# Design review: a nanobody against a Brachymonas phospholipase/carboxylesterase

The starting design is a 126-residue nanobody that sits against a strand and neighboring helices of a Brachymonas phospholipase/carboxylesterase. Nothing here is measured: structures and outcomes alike are computed.

Target sequence: MTTQPGDAIPVTVPAPHDLITSWPEQPQQLFLLFHGAGQKPSDMLDMAQRLSRQFPQGVVACVAAPHAYDEGEGFQWYSHRGESDENRPERLLPARLELSATVRAWQRHTGLGPERTALLCFAQSATVALEAVAAEQDLAARLFAVAGRFDRLPEQMHQHTCIHWMHGKDDEVMPYQAAVEAGYRLRDLDADFSVDVFPETGHCVTEEMEQRIFHLLANHVPLRLWRQAMAEAGQPDTPPPSSLH

Starting nanobody: EVQLLESGGGLVQAGDSLRLSCAASGRTFSIKIMGWFRQAPGKEREFVAAIILSEGSTYYADSVKGRFTISRDNAKNTVYLQMNSLKPEDTAIYYCAAFVAGGPSGGLLSNSETYWGQGTQVTVSS

This is the structural model for those sequences.
Amino acid sequence: MTTQPGDAIPVTVPAPHDLITSWPEQPQQLFLLFHGAGQKPSDMLDMAQRLSRQFPQGVVACVAAPHAYDEGEGFQWYSHRGESDENRPERLLPARLELSATVRAWQRHTGLGPERTALLCFAQSATVALEAVAAEQDLAARLFAVAGRFDRLPEQMHQHTCIHWMHGKDDEVMPYQAAVEAGYRLRDLDADFSVDVFPETGHCVTEEMEQRIFHLLANHVPLRLWRQAMAEAGQPDTPPPSSLH
Amino acid sequence: EVQLLESGGGLVQAGDSLRLSCAASGRTFSIKIMGWFRQAPGKEREFVAAIILSEGSTYYADSVKGRFTISRDNAKNTVYLQMNSLKPEDTAIYYCAAFVAGGPSGGLLSNSETYWGQGTQVTVSS
Repeated sequence: MTTQPGDAIPVTVPAPHDLITSWPEQPQQLFLLFHGAGQKPSDMLDMAQRLSRQFPQGVVACVAAPHAYDEGEGFQWYSHRGESDENRPERLLPARLELSATVRAWQRHTGLGPERTALLCFAQSATVALEAVAAEQDLAARLFAVAGRFDRLPEQMHQHTCIHWMHGKDDEVMPYQAAVEAGYRLRDLDADFSVDVFPETGHCVTEEMEQRIFHLLANHVPLRLWRQAMAEAGQPDTPPPSSLH
Repeated sequence: EVQLLESGGGLVQAGDSLRLSCAASGRTFSIKIMGWFRQAPGKEREFVAAIILSEGSTYYADSVKGRFTISRDNAKNTVYLQMNSLKPEDTAIYYCAAFVAGGPSGGLLSNSETYWGQGTQVTVSS
């Protein structure tokens, strides 16, 4: 359940600022929405409500990042104050462990495992979630990463999380080239992924991005699910000798 | 682009057989896995059967193993689902699905895409 053996960060969910928009009696899916640095769970609320209507068998929660933002009322996973290429790994490590523990706590709380978990993350939380799924092969079946980045491009990647990356072409906070560069690396690593770049779009989650997310949730079968179904079937059968082949 | 067209659904009685077909068109040489999923009212779409096109290996959900057979006709780019000993709990919309390797969609980068047929209804009465 943790990102490392013997290391567990205690997290109780729902946290005080978390918002839940749906919890059906027989839930089949867990959707966790993570806001950007300086934002609040309420900034994801409109998308969460539309997600709840389109996927009525889902538990849908907007999750607060655990730390107060550097200035103002919002929340964050780590501080950008004094951030450099040299200290970013030190800040990201605790953040990804804490995000992983938060996801695991929701999974325990709902009884819905990684294979039924989708993470929808914007900006800082997308960066933290990308690092978490790169470090843990059994955290979630799907990650929707909007306007995030890897701190450093991964040298290996598993196929247990399908990474759907979305980025505005005119994003002046996180240049879209980071997503494209990551996409080429993920392709070379044979990861389960996609990258969408949206023209005339800045640093935000738009309705067009949201519709793409909902389309992928409904229509894309992650490689993990194909493989899991085949593994549960046991040894492959061969066709009879007189079959069509 | 890949297009999938199912046929062969219908209303039958328990114990009967049906054969579903799924014809693929478009970038068919890129299709690596074809399979069937089904969705009963109020339930999630669930895996039924798959065939790996390069080697012919087949896989079945436990609930259909021994009753259903997936097969292919590579000359026609078509897979079949032979469904024998049908039960009322097999009632669902049956969807053909294809795992397609490589190639971006709409200017995107991706390593795989999923394509679906429109679905065909199978109803098994007691």

Residues are numbered sequentially along each chain. In the binder's CDR3, Leu109 and Asn111 form backbone hydrogen bonds with target strand residues Val195 and Phe193, while Leu109 also rests against target Gly183, Tyr184 and Phe193. Binder Ile33, Phe37, Ala97 and Phe99 gather around the target's helical Trp226. Binder Thr114 and Trp116 engage the target between Asn219 and Val221.

## 1. Leu108Ile/Leu109Phe

With Leu108Ile/Leu109Phe, predicted affinity falls, and the starting design stays. Binder residue 108 moves its contact from target Val195 to Asp196. Phe109 keeps leucine's partners and backbone bond and adds target Val180, while binder Tyr59 loses target Pro236. The ring may fit this site less well despite its longer reach, but the two changes cannot be separated.

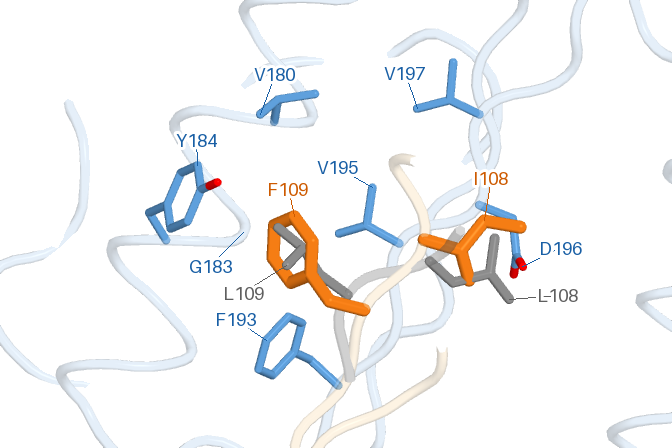
Leu108Ile/Leu109Phe, with old side chains in gray, new ones in orange, and target residues including Tyr184, Phe193 and Asp196 in blue. The close-ups each come from a single predicted structure, whose polar contacts are dashed; the description keeps to bonds found in a majority of the models.

## 2. Ile33Ala/Leu108Met

Ile33Ala/Leu108Met scores above the starting design and is carried forward. In CDR1, the smaller Ala33 keeps target Trp226 but gives up Met230, and in CDR3, Met108 trades target Val195 for Asp196.

The pose shifts. Binder Phe37 and Phe47 leave target Trp226 and Ala229, respectively, for Leu225; binder Ala50 reaches target Trp226; and binder Tyr59 loses target Met230. Trimming residue 33 may let the hydrophobic framework settle better against the helix, though either change could be responsible.

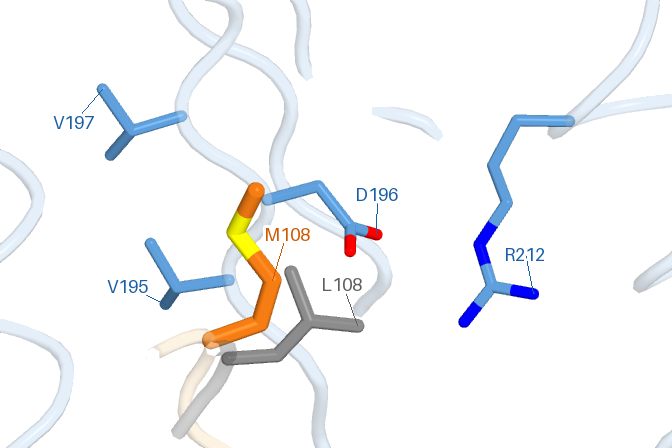
Leu108Met beside target Val195, Asp196, Val197 and Arg212.

## 3. Phe99Leu/Leu109Val/Ser110Val

Phe99Leu/Leu109Val/Ser110Val is computed to be strongly unfavorable and is dropped. Beforehand, Phe99 lies against target Leu223 and Trp226, Leu109 pairs with target Val195, and Ser110 touches target Ser194. The variant cannot be placed reliably, so its contacts are unknown. Shortening two hydrophobic side chains could loosen both patches at once.

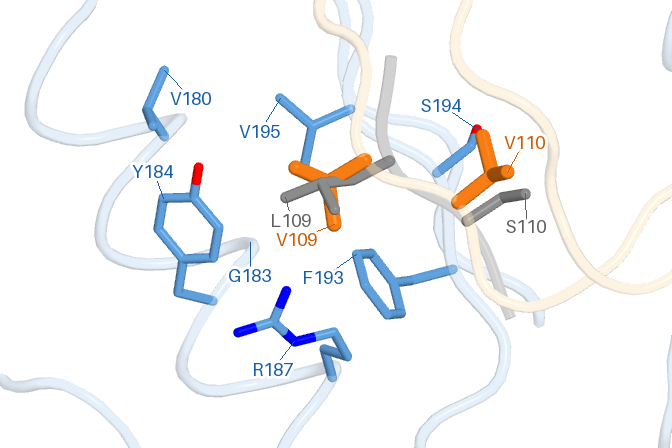
Leu109Val and Ser110Val with target Tyr184, Phe193, Ser194 and Val195.

## 4. Ser57Phe/Thr114Phe

Ser57Phe/Thr114Phe scores far below the best design so far and is set aside. Ser57 in CDR2 only grazes target Ala229 and Met230, whereas Thr114 nestles against target Val221 and hydrogen-bonds to its backbone. No dependable pose emerges for the variant. Phenylalanine lacks threonine's hydroxyl and may crowd the target loop, although bulk at 57 could also hurt.

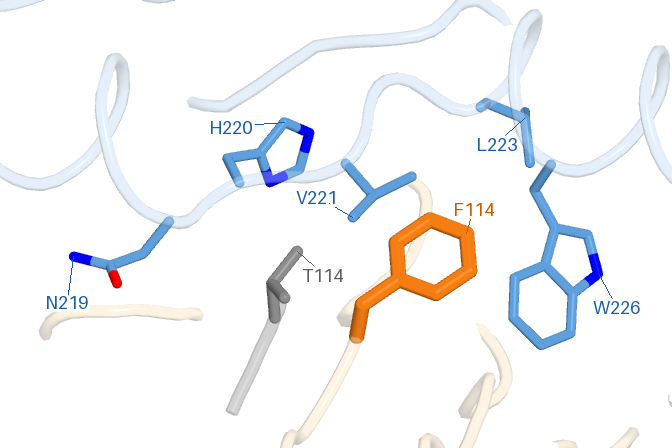
Thr114Phe near target Asn219, His220 and Val221.

## 5. Ala33Pro/Gly35Glu/Tyr59Leu

The modelled interaction gets much weaker with Ala33Pro/Gly35Glu/Tyr59Leu, and none is kept. Ala33 contacts target Trp226, which Gly35 just brushes. Tyr59 spans target Gln228, Ala229, Glu232 and Pro240 and bonds to the backbone of target Thr238. The new placement is uncertain, leaving several plausible causes: proline constrains the backbone, glutamate brings charge to a hydrophobic patch, and leucine lacks tyrosine's ring and hydroxyl.

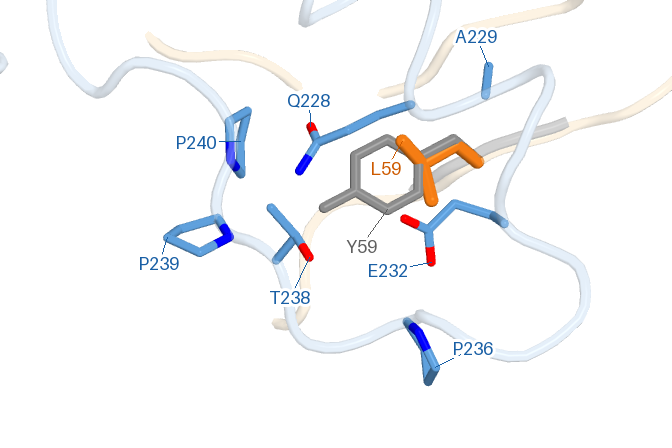
Tyr59Leu, overlaid on the earlier design's pose, with target Gln228, Ala229, Glu232 and Thr238.

## 6. Ala50Ser/Leu109Ile

Ala50Ser/Leu109Ile is inferior by the score, so the step 2 design stands. Ser50 still touches target Trp226, and Ile109 retains leucine's contacts while adding target Val180. Elsewhere, binder Tyr59 gains target Met230 and binder Met108 gains target Ser194. However, binder Phe37 and Phe47 both lose target Leu225, and binder Ile52 loses target Ala229. That lost helix packing, or a polar hydroxyl beside the tryptophan, may outweigh the gains.

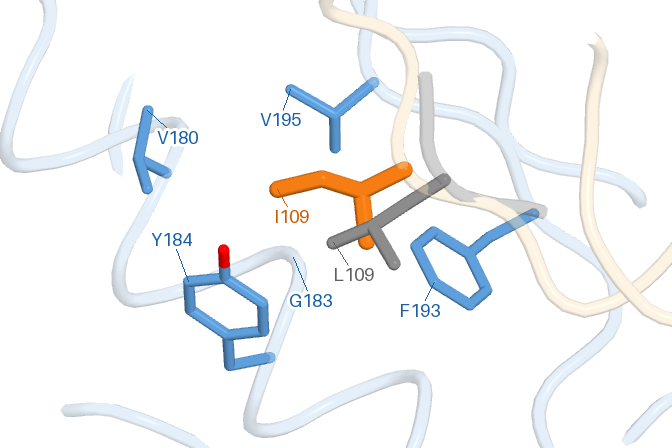
Leu109Ile among target Val180, Gly183, Tyr184, Phe193 and Val195.

## 7. Phe99Leu/Ser105Ile/Ser112Phe

Predicted affinity rises with Phe99Leu/Ser105Ile/Ser112Phe, which becomes the best design so far. Leu99 preserves the contacts with target Leu223 and Trp226, and residue 105 has no consistent partner before or after. Where Ser112 merely skims target Asp192 and His220, Phe112 lies across target Asp190, Ala191, Asp192 and Leu223.

This ring, bridging the start of the strand and the helix, is the likeliest contributor, though it is not tested alone. Leucine's acceptability at 99 also points toward the valines as the trouble in step 3.

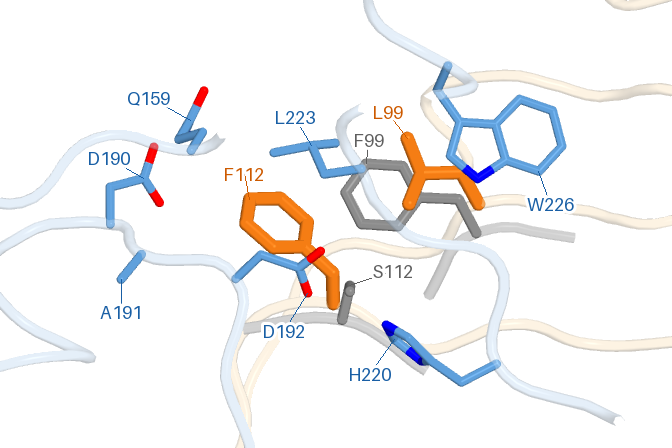
Ser112Phe and Phe99Leu with target Asp190, Ala191, Asp192, Leu223 and Trp226.

## 8. Ser110Gly/Phe112Gln

Under Ser110Gly/Phe112Gln, predicted affinity falls sharply, and both changes are discarded. They remove the serine beside target Ser194 and the ring reaching target Leu223, and the resulting pose is unreliable. Glycine may make the strand-pairing segment too flexible, while polar glutamine probably replaces a flat hydrophobic surface poorly.

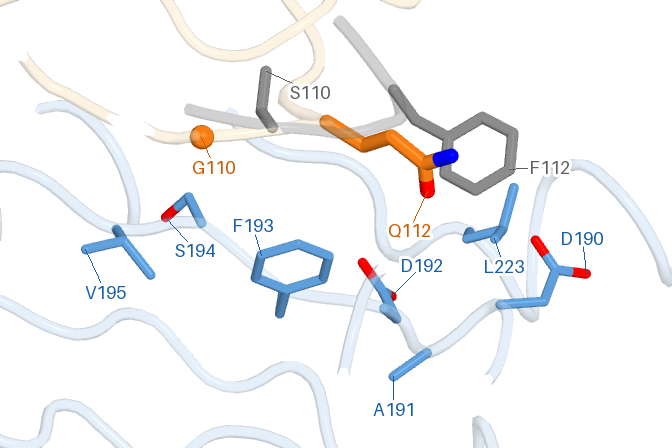
Ser110Gly/Phe112Gln alongside target Asp190 through Val195 and Leu223.

## 9. Ala98Tyr/Leu109Trp/Phe112His

Ala98Tyr/Leu109Trp/Phe112His is far inferior by the score and is not retained. Before the change, Ala98 sits at the fringe of target Trp226, Leu109 meets target Tyr184 and Phe193, and Phe112 covers target Asp190 through Asp192. The variant has no trustworthy placement. Tyrosine and tryptophan may be too large for their sites, and histidine is more polar than the ring it replaces.

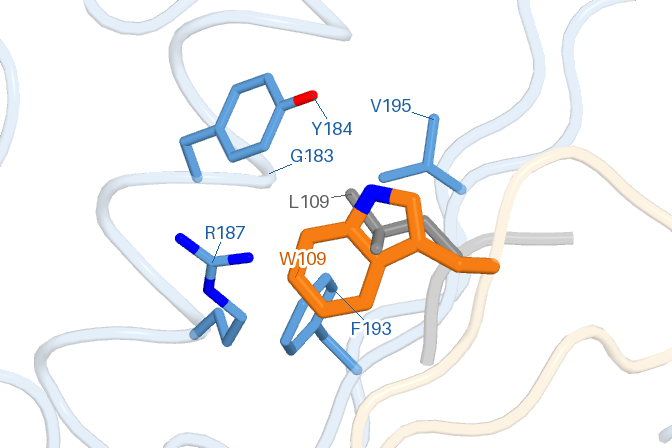
Leu109Trp with target Gly183, Tyr184, Arg187 and Phe193.

## 10. Thr58His/Leu99Ser

Thr58His/Leu99Ser weakens the modelled interaction, leaving the step 7 design in place. Binder residue 58 stays marginal, near target Ala229. Ser99 keeps target Trp226 but loses Leu223. Hydrogen bonds appear from binder Asn111 to target Phe193 and from binder Thr114 to target His220, yet they seem not to offset the reduced hydrophobic cover at 99.

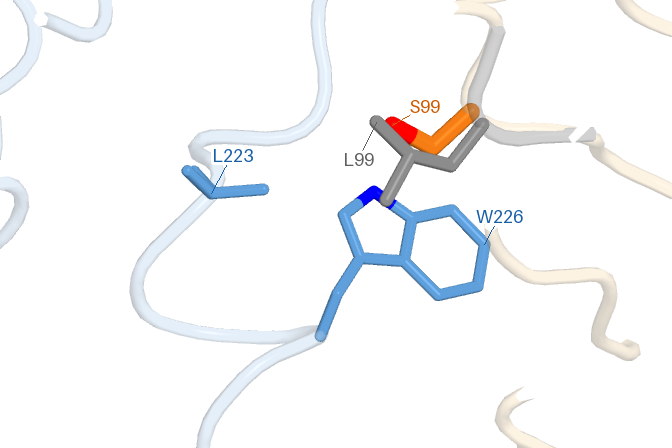
Leu99Ser next to target Leu223 and Trp226.

## 11. Pro104Leu/Met108Ile

Pro104Leu/Met108Ile is computed to be favorable, and both changes are adopted. Pro104 has a glancing contact with target Arg187, while Leu104 has no lasting partner. Ile108 touches target Asp196, as methionine does. Binder Asn111 regains its backbone bond with target Phe193, but that also happens in step 10, so contacts alone do not explain the gain.

Removing proline or adding strand-favoring isoleucine may help CDR3 align. Ile108's presence here suggests that Phe109 is the liability in step 1, although the backgrounds differ.

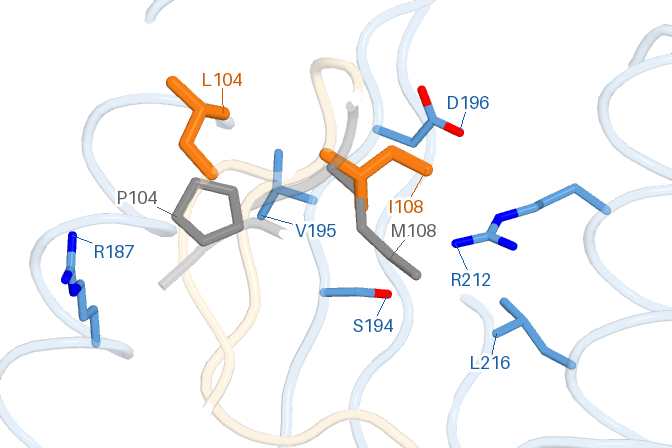
Pro104Leu/Met108Ile with target Arg187, Ser194, Val195 and Asp196.

## 12. Gly35Trp/Thr114Ser

Gly35Trp/Thr114Ser scores far below the best design so far and is dropped. Gly35 lies just within reach of target Trp226, and Thr114 both touches and hydrogen-bonds to target Val221. The new contacts cannot be assigned with confidence. Serine keeps a hydroxyl, so crowding by tryptophan seems the likelier cause, though threonine's methyl group may matter too.

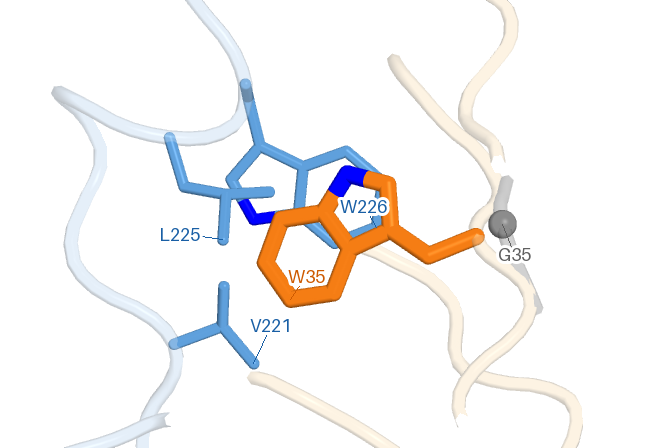
Gly35Trp, superimposed on the earlier design's pose, with target Val221, Leu225 and Trp226.

## 13. Tyr59Gln/Leu99Tyr

With Tyr59Gln/Leu99Tyr, the modelled interaction gets much weaker, and neither is kept. Gln59 holds target Ala229 but loses Gln228 and Glu232. Binder Ser57 loses its hydrogen bond to target Ala229, and binder Glu44 exchanges contact with target Gln57 for a bond to target His245. Tyr99 still meets target Leu223 and Trp226. Thinner CDR2 packing along the helix may be responsible, as may a hydroxyl in the hydrophobic site at 99.

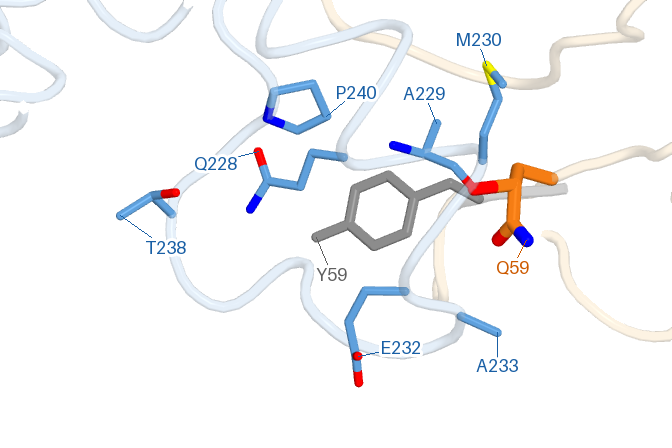
Tyr59Gln beside target Gln228, Ala229 and Glu232.

## 14. Ala98Leu/Leu109Phe

Ala98Leu/Leu109Phe is computed to be highly unfavorable and is set aside. Leu98, like alanine, hardly reaches target Trp226, although binder Ala97 now contacts it. Phe109 keeps leucine's partners and adds target Arg187, while binder Asn111 loses its hydrogen bond to that arginine's backbone. The ring may disturb this bond, or Leu98 may strain the binder, but such modest contact differences do not fully explain so large a drop.

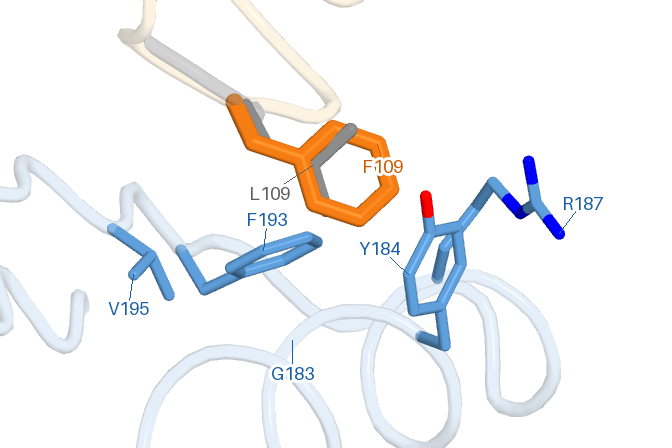
Leu109Phe among target Gly183, Tyr184, Arg187 and Phe193.

## The final design and what the target wants

The best design overall comes from step 11 and scores far above the start, with a confidently predicted interface. It carries Ile33Ala/Phe99Leu/Pro104Leu/Ser105Ile/Leu108Ile/Ser112Phe.

Final nanobody: EVQLLESGGGLVQAGDSLRLSCAASGRTFSIKAMGWFRQAPGKEREFVAAIILSEGSTYYADSVKGRFTISRDNAKNTVYLQMNSLKPEDTAIYYCAALVAGGLIGGILSNFETYWGQGTQVTVSS

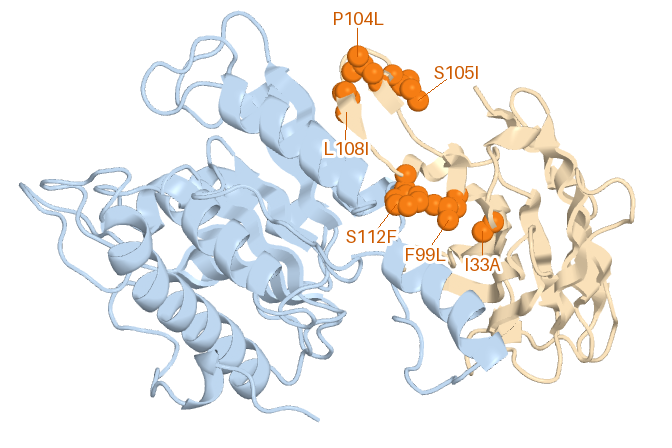
The final complex, with the target in pale blue, the binder in pale orange, and side chains that differ from the start as orange spheres.

Every step combines changes, so preferences at single positions remain inferences. Along the target strand, the predictions favor backbone pairing through binder Leu109 and Asn111, supported by Ile108 and Ser110. Every replacement tried for Leu109, whether branched or aromatic, belongs to a lower-scoring variant. A hydrophobic ring at binder 112 appears to link this patch to target Leu223.

Around target Trp226, the predictions favor small binder residues at 33, 35 and 50 and a nonpolar side chain such as leucine at 99. Binder Phe37 and Phe47 cover target Leu225, binder Tyr59 lays its ring along the helix, and binder Thr114 and Trp116 hydrogen-bond to the target backbone at Val221 and Asn219.

They argue against bulk at binder 35, 98 and 114, charge or hydroxyls beside target Trp226, and giving up the rings of binder Tyr59 and Phe112.